# Side-chain replacements in a minibinder for pathogenesis-related protein 1

Target, pathogenesis-related protein 1 from Brassicaceae: MSFFGYSFIVVALFSDLTQAYRHTPAQPPKANANGDVKPQETLAVHNKARAMVGVGPMVWNETLATYAQNYAHERARDCAMKHSSGPFGENLAAGWGTMSGPVATEYWMTEKENYDYDSNTCGGGDGVCGHYTQIVWRDSVRVGCGSVRCKNDEYIWVICSYDPPGNYIGQRPY

Starting minibinder, 67 residues: MKKEYKKIIFKNPDKSATIEEDEDNPFVTLSLRRGKKIEEKIIDKEEFEKKKKLKEILGGEDFVILY

A model of the two together, with the target as the first chain:
């Protein structure tokens, strides 16, 4: 039923993608079952935050999760804090030892106190609140996340992708 | 428009840092916060990318980077 833009390319791409999957086993499978992402808990922390400001819940989206995990896989080489520059909203977090999807979400939520709703500015604290505003962005209704571990350290890199993207300049999250 | 701020969070809530970098600049500016005091450090981008070395520069504590 869903033929995607893949419909006419599917035969060739499907064959190539299948071979690629079988020949790249260096990191956890590209499947969204990364142990550090914890999809159910990550979604729950997002939706708890959204409920606190009266915004409807997000749903977990496998297309976004696959996108996020594929990009995390690309970053495993250097674990650089670099956005994918794709069409989705995006939050990144990386840290030692205990980082995970839910922990990353809690770190992003520490920015709530920096956000001033009346002026729609990040006036408090260190002046950064865009991770928080993306989490509570009313129109961002889908989320998916990925993660990787760095080769040299127990450094865990996490990405969440949001669709539609939020954080449009001049607009309030809610 | 787009400002690329990386944020560093420590276990000590009175300590944090923001990171400002330009794609063509070989140096990274760290703005270290301790309570209300802000101190700037400029480090080589190569040193910044070495996570263990960055940890030493920032005082030896574990940290989280957000972006």
């Amino acid at each position: 039923m869903s033929f995607f833009g893949y419909s006419f390319i599917v035969v060739a791409l499907f064959s190539d993608l299948t071979q690629a999957y079988r020949h790249t086993p260096a990191q956890p499978p590209k499947a969204n079952a990364n142990g550090d992402v914890k999809p159910q808990e990550t979604l729950a922390v997002h939706n708890k935050a959204r409920a606190m400001v009266g915004v409807g819940p997000m749903v977990w989206n496998e297309t976004l999760a696959t996108y996020a995990q594929n990009y995390a896989h690309e970053r495993a080489r250097d674990c650089a804090m670099k956005h994918s520059s794709g069409p989705f909203g995006e939050n990144l977090a990386a840290g030692w030892g205990t980082m995970s999807g839910p922990v990353a979400t809690e770190y992003w939520m520490t920015e709530k106190e920096n956000y001033d709703y009346d002026s729609n500015t990040c006036g408090g604290g260190d002046g950064v609140c865009g991770h928080y505003t993306q989490i509570v962005w009313r129109d961002s209704v889908r989320v998916g996340c990925g993660s990787v571990r760095c080769k040299n350290d127990e450094y865990i890199w996490v990405i969440c992708s949001y669709d539609p993207p939020g954080n449009y300049i001049g607009q309030r999250p809610y | 428009m787009k400002k690329e701020y990386k944020k560093i969070i420590f276990k000590n809530p009175d300590k944090s840092a923001t990171i400002e970098e330009d794609e063509d600049n070989p140096f990274v500016t760290l703005s270290l916060r301790r309570g209300k005091k802000i101190e700037e450090k400029i480090i080589d981008k190569e040193e910044f990318e070495k996570k263990k070395k960055l940890k030493e520069i920032l005082g030896g504590e574990d940290f989280v980077i957000l972006y």

The site centres on a target strand running from Asn91 to Trp96. Around it, the target offers hydrophobic side chains, including Met81, Tyr107, Trp108 and Tyr155, and the acidic Glu111 and Asp126. The binder pairs its fifth strand with this target strand through backbone hydrogen bonds.

All structures and effects described here are computed predictions, and no binding has been measured. Each round makes one replacement in the best design so far.

## Round 1

Problem. Binder Lys7, in the first strand, forms salt bridges with target Glu111 and Asp126 and touches Val128. What does K7R do?

Solution. The design is far more likely to bind, by the model, and K7R is kept. Arg7 retains those contacts, lies against Glu111 and hydrogen-bonds to target Thr110. Binder Ile65 also gains contact with target Ala94. Arginine's broad guanidinium group probably reaches more polar partners than lysine's amine can.

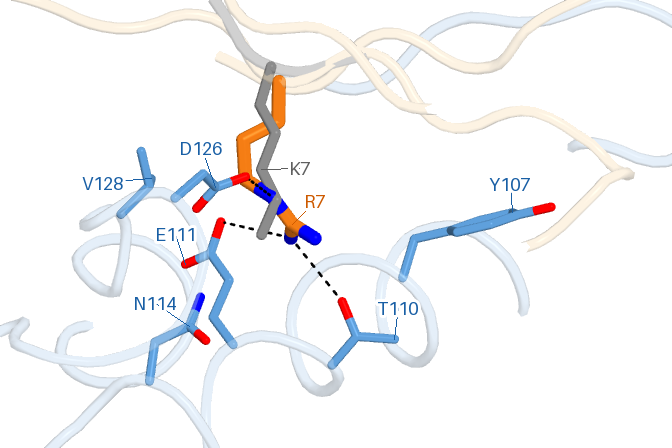
K7R, with the old side chain gray, the new one orange, and target Tyr107, Thr110, Glu111, Asn114, Asp126 and Val128 blue. Only one of the repeated predictions is pictured each time, with dashes for its possible hydrogen bonds; the text counts only contacts that most of the models share.

## Round 2

Problem. Binder Glu23 sits in a loop, without lasting target contact. Does removing its charge through E23Q matter?

Solution. The predicted effect is neutral, so Glu23 stays. Glutamine finds no regular partner either, which may explain the indifference.

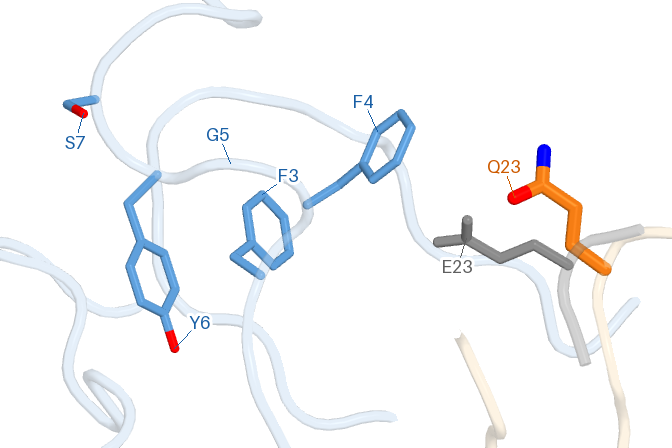
E23Q with target Phe3, Phe4, Gly5, Tyr6 and Ser7.

## Round 3

Problem. Tyr67 ends the binder's fifth strand against target Met81, Lys82, His83 and Leu92, its backbone hydrogen-bonded to Leu92 and His131. How does Y67A fare?

Solution. The predicted effect is strongly positive, and Y67A is carried forward. Ala67 gives up Lys82 and His83 but preserves the backbone bonds and the contacts with Met81 and Leu92. Lost contacts alone do not explain the gain; perhaps the strand end settles more easily without a bulky ring.

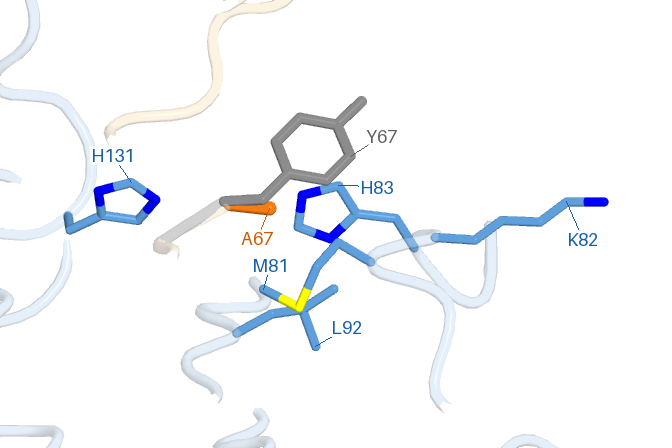
Y67A with target Met81, Lys82, His83, Leu92 and His131.

## Round 4

Problem. Binder Phe63, in the loop before the fifth strand, rests against target Trp96. What follows from F63V?

Solution. By the model, binding becomes far less likely, and Phe63 stays. Valine only grazes target Ala94, Gly95 and Trp96. The binder shifts, its Lys55 losing Trp96 and its Ile65 losing Ala94. A short, branched side chain probably cannot replace the contact between two aromatic rings.

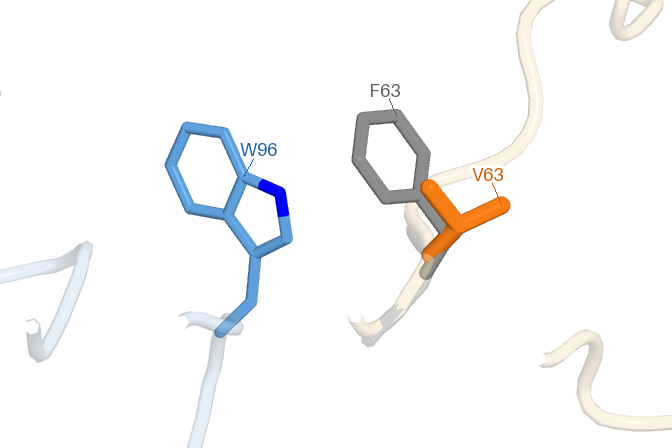
F63V beside target Trp96.

## Round 5

Problem. In the fifth strand, binder Leu66 nestles against target Ala93, Tyr107 and Trp108. What happens with L66S?

Solution. The replacement has a large negative predicted effect and is dropped. The model can no longer place the binder with confidence, so no new contacts can be assigned. Small, polar serine presumably leaves this hydrophobic patch poorly covered.

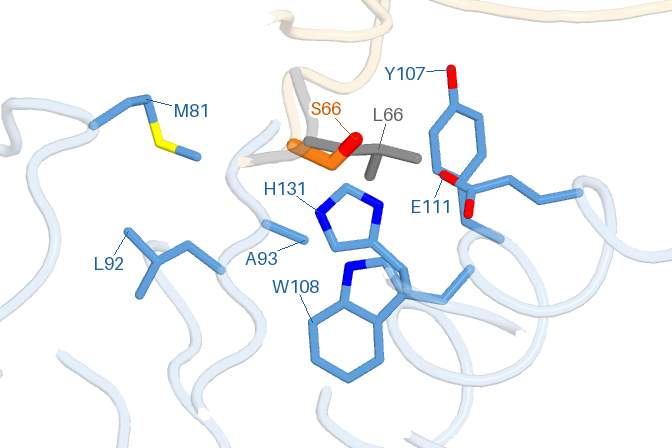
L66S with target Met81, Leu92, Ala93, Tyr107, Trp108, Glu111 and His131.

## Round 6

Problem. Binder Asp62, a loop residue, lies against target Trp96. How does the hydrophobic replacement D62V compare?

Solution. This variant is much less likely to bind, by the model, and is set aside. Val62 scarcely reaches Trp96. Although binder Thr18 picks up target Val128, binder Lys55 and Phe63 lose Trp96, and Ile65 loses target Ala94. Aspartate may support a loop shape that positions its neighbours.

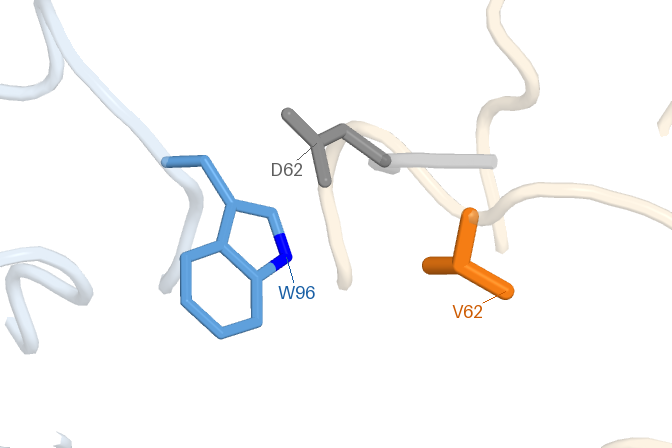
D62V beside target Trp96.

## Round 7

Problem. D62W puts a large aromatic group where binder Asp62 meets target Trp96. What is the result?

Solution. The predicted effect is negative, so Asp62 remains. Despite its size, the new tryptophan only brushes Trp96. Taken with valine, this suggests that the loop's geometry matters more here than added hydrophobic surface.

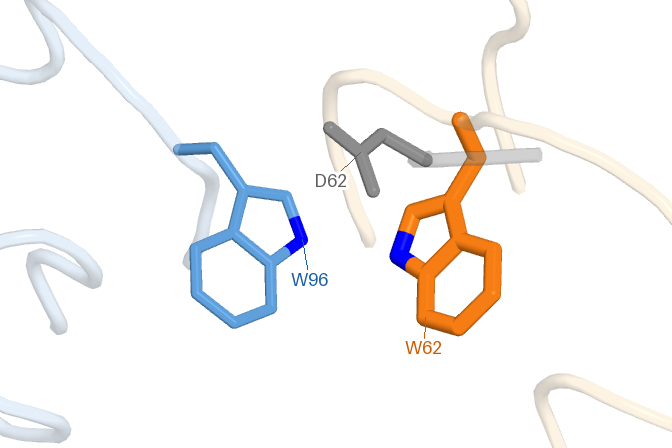
D62W beside target Trp96, with the old binder laid onto the new pose.

## Round 8

Problem. Binder Ile65, in the fifth strand, touches target Met81 and Ala94 and shares a backbone hydrogen bond with Ala94. Does switching isomers with I65L make a difference?

Solution. The model rates the design less likely to bind, and Ile65 stays. Leucine keeps Met81 and the backbone bond but no longer fits against Ala94. Isoleucine's branch near the backbone may fill that space better.

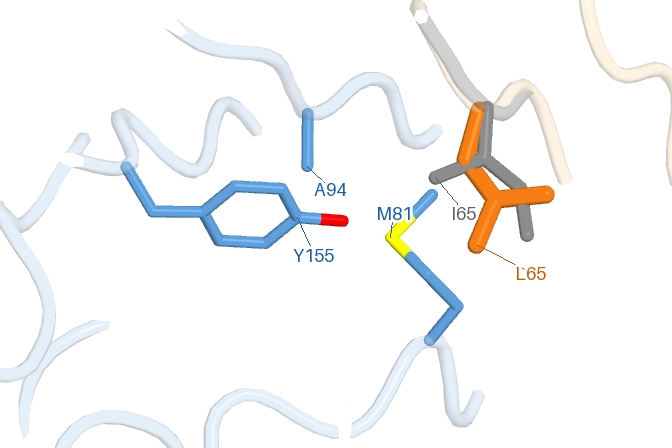
I65L with target Met81, Ala94 and Tyr155.

## Round 9

Problem. L66V shortens binder Leu66, which contacts target Ala93, Tyr107 and Trp108, while keeping it hydrophobic. How does the prediction respond?

Solution. A negative predicted effect leaves Leu66 in place. Valine holds Ala93 and Trp108 and gains target His131, but loses Tyr107. Together with serine, it suggests that this position needs both hydrophobicity and reach.

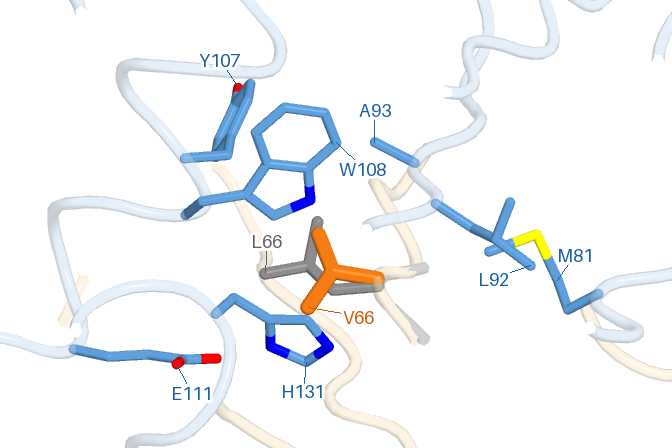
L66V with target Met81, Leu92, Ala93, Tyr107, Trp108, Glu111 and His131.

## Round 10

Problem. Binder Ile65 sits against target Met81 and Ala94. What if I65A trims it to a methyl group?

Solution. Binding is far less likely, by the model, and the replacement is discarded. Met81 contact and the backbone bond survive, but packing against Ala94 is lost and the binder moves. Alanine probably lacks bulk as well as the shape that leucine fails to supply.

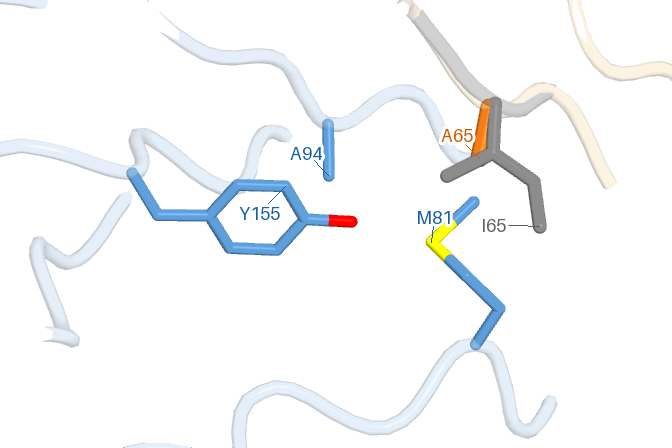
I65A with target Met81, Ala94 and Tyr155.

## Round 11

Problem. F63R puts a long, positively charged side chain where binder Phe63 meets target Trp96. What is the effect?

Solution. The predicted effect is strongly negative, and Phe63 is retained. No reliable arrangement of the complex emerges. Arginine can stack on tryptophan in general, but this result and valine's suggest a preference for a hydrophobic ring.

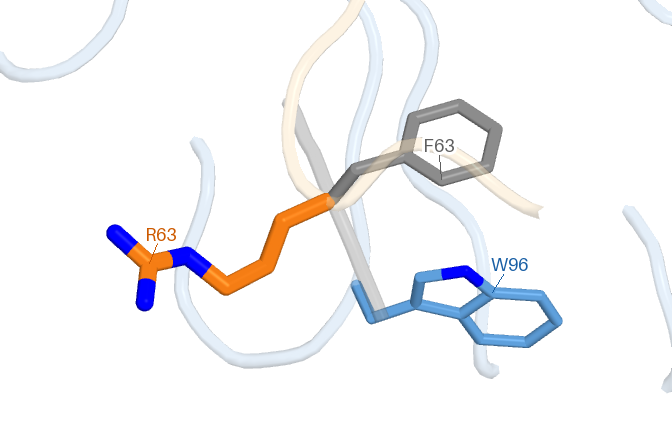
F63R beside target Trp96.

## Round 12

Problem. Lys51, in the binder's second helix, touches target Lys151 in the best design so far. What does K51P do?

Solution. It makes the design more likely to bind, by the model, and joins K7R/Y67A. Pro51 contacts target Cys79, Trp96, Lys151 and Tyr155. Binder Phe63 adds contact with Tyr155 and a hydrogen bond between its backbone and that of Trp96. Proline often disrupts helices, but here its compact ring seems to fit the surface, and it may also relieve repulsion between the two lysines.

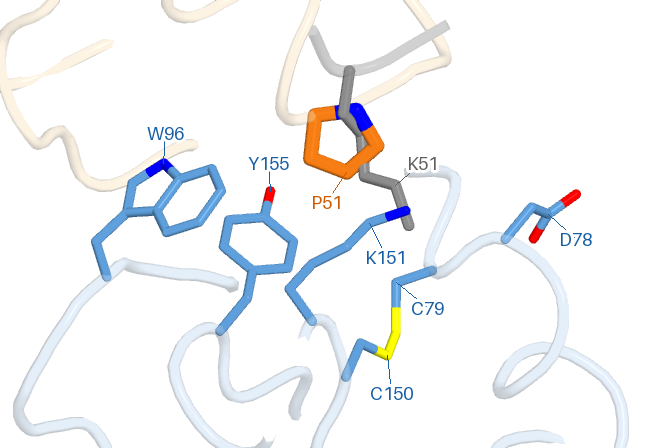
K51P with target Asp78, Cys79, Trp96, Cys150, Lys151 and Tyr155.

## Round 13

Problem. Binder Glu4, in the first strand, has no persistent target partner. What comes of reversing its charge with E4R?

Solution. The design is about as likely to bind as before, by the model, so Glu4 stays. Arg4 likewise makes no stable contact, suggesting that charge here matters little to the interface.

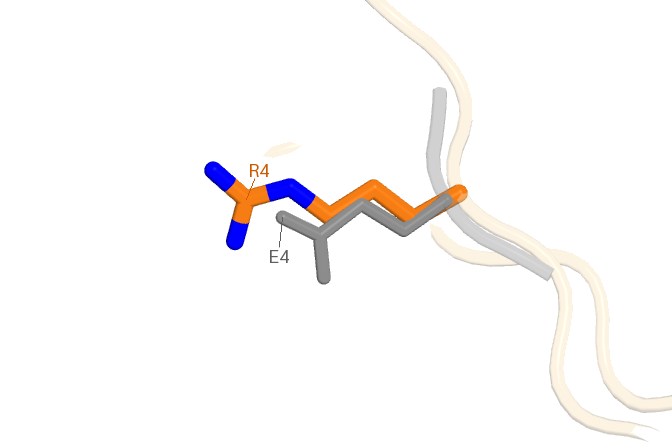
E4R, with no target residue near enough to be drawn.

## Round 14

Problem. From the second helix, binder Lys55 leans on target Trp96. How does K55H fare?

Solution. Its predicted effect is negative, and it is not kept. Histidine still touches Trp96, but binder Pro51 no longer does. Lysine's flexible chain may share the tryptophan surface more easily than a rigid ring can.

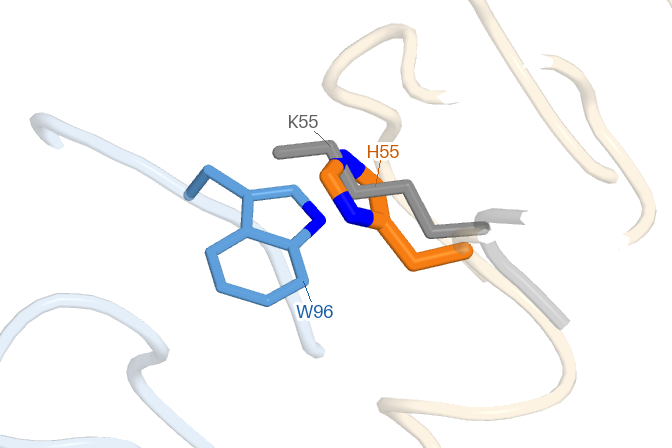
K55H beside target Trp96.

## Round 15

Problem. K55G removes the side chain with which binder Lys55 touches target Trp96. What follows?

Solution. The design is less likely to bind, by the model, so Lys55 remains. Gly55 has no lasting target contact, and the binder repositions. Its Lys6 gains a hydrogen bond to the backbone of target Met81, but Pro51 loses Trp96, and Phe63 loses both its backbone bond to Trp96 and its contact with target Tyr155. As with histidine, the losses suggest that lysine helps organize this cluster.

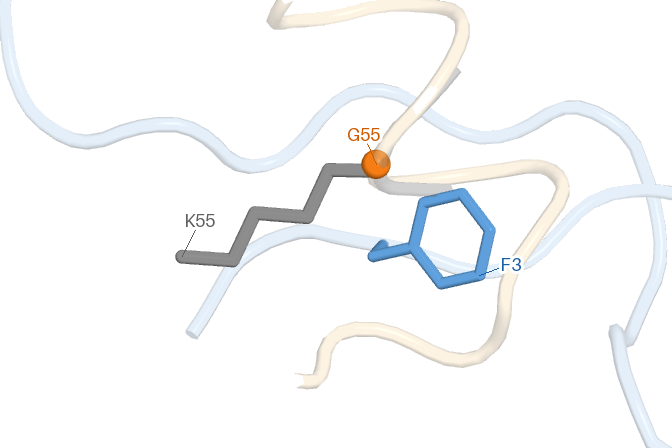
K55G with target Phe3, the old binder laid onto the new pose.

## Round 16

Problem. With Pro51 present, binder Phe63 touches target Trp96 and Tyr155 and bonds to the Trp96 backbone. What does F63V do in this setting?

Solution. The predicted effect is again large and negative, and Phe63 stays. Valine makes only glancing contact with target Ala94, Gly95 and Trp96. Binder Lys6 gains a hydrogen bond to the backbone of target Met81, while binder Ile65 loses its packing against Ala94. Proline's added contacts apparently cannot compensate for the missing aromatic ring.

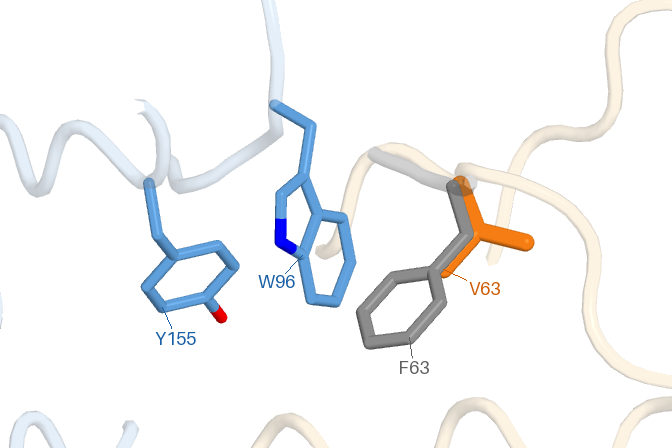
F63V with target Trp96 and Tyr155.

## Round 17

Problem. Binder Lys52, in the second helix, only skims target Trp96 and Lys151. Does the charge reversal K52E change the outlook?

Solution. The predicted effect is roughly neutral, and Lys52 is retained. Glu52 lies against Lys151 and forms a salt bridge with it, so the contacts alone do not explain the result. An exposed ion pair may barely repay the cost of displacing water.

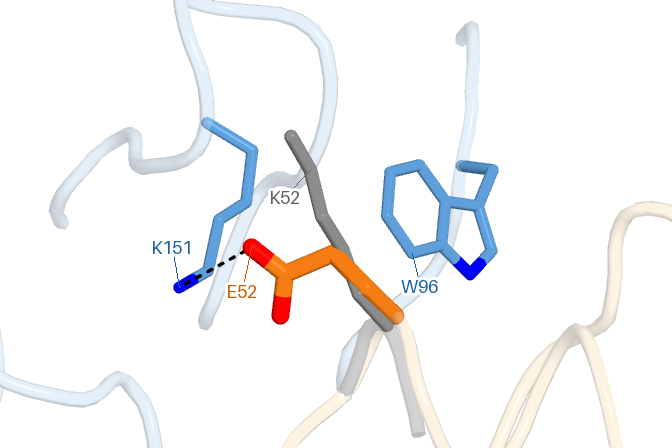
K52E with target Trp96 and Lys151.

## What this target wants from a binder

The best design overall carries K7R/K51P/Y67A and is far more likely to bind than the starting design, by the model, with a confidently predicted interface.

Final sequence: MKKEYKRIIFKNPDKSATIEEDEDNPFVTLSLRRGKKIEEKIIDKEEFEKPKKLKEILGGEDFVILA

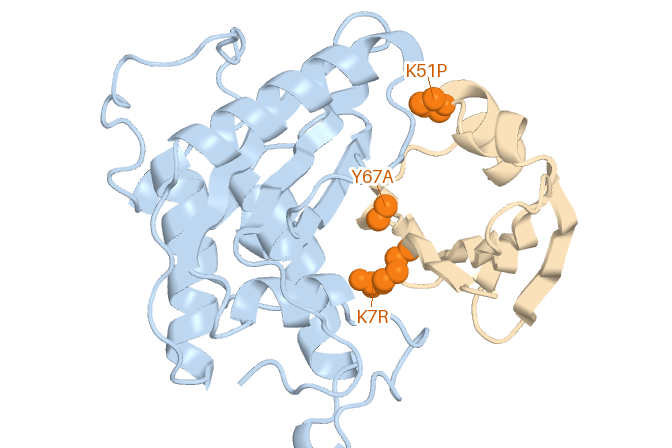
The final complex, with the target pale blue, the binder pale orange and the side chains that differ from the start as orange spheres.

Along the paired strand, the predictions favor closely fitted hydrophobic side chains: isoleucine at binder position 65 against target Met81 and Ala94, and leucine at 66 against target Ala93, Tyr107 and Trp108. At 67 they prefer alanine to tyrosine, with the backbone hydrogen bonds intact.

Around target Trp96, they favor a binder cluster of aromatic Phe63, compact Pro51, flexible Lys55 and short, polar Asp62. At the target's acidic Glu111 and Asp126, they prefer arginine to lysine at binder position 7, where it also reaches target Thr110.

The predictions argue against shrinking binder positions 65 and 66, moving the branch at 65, removing the ring at 63, putting valine or tryptophan at 62, or using histidine or glycine at 55. The charge changes tried at binder positions 4, 23 and 52 make little predicted difference, even when one adds a salt bridge.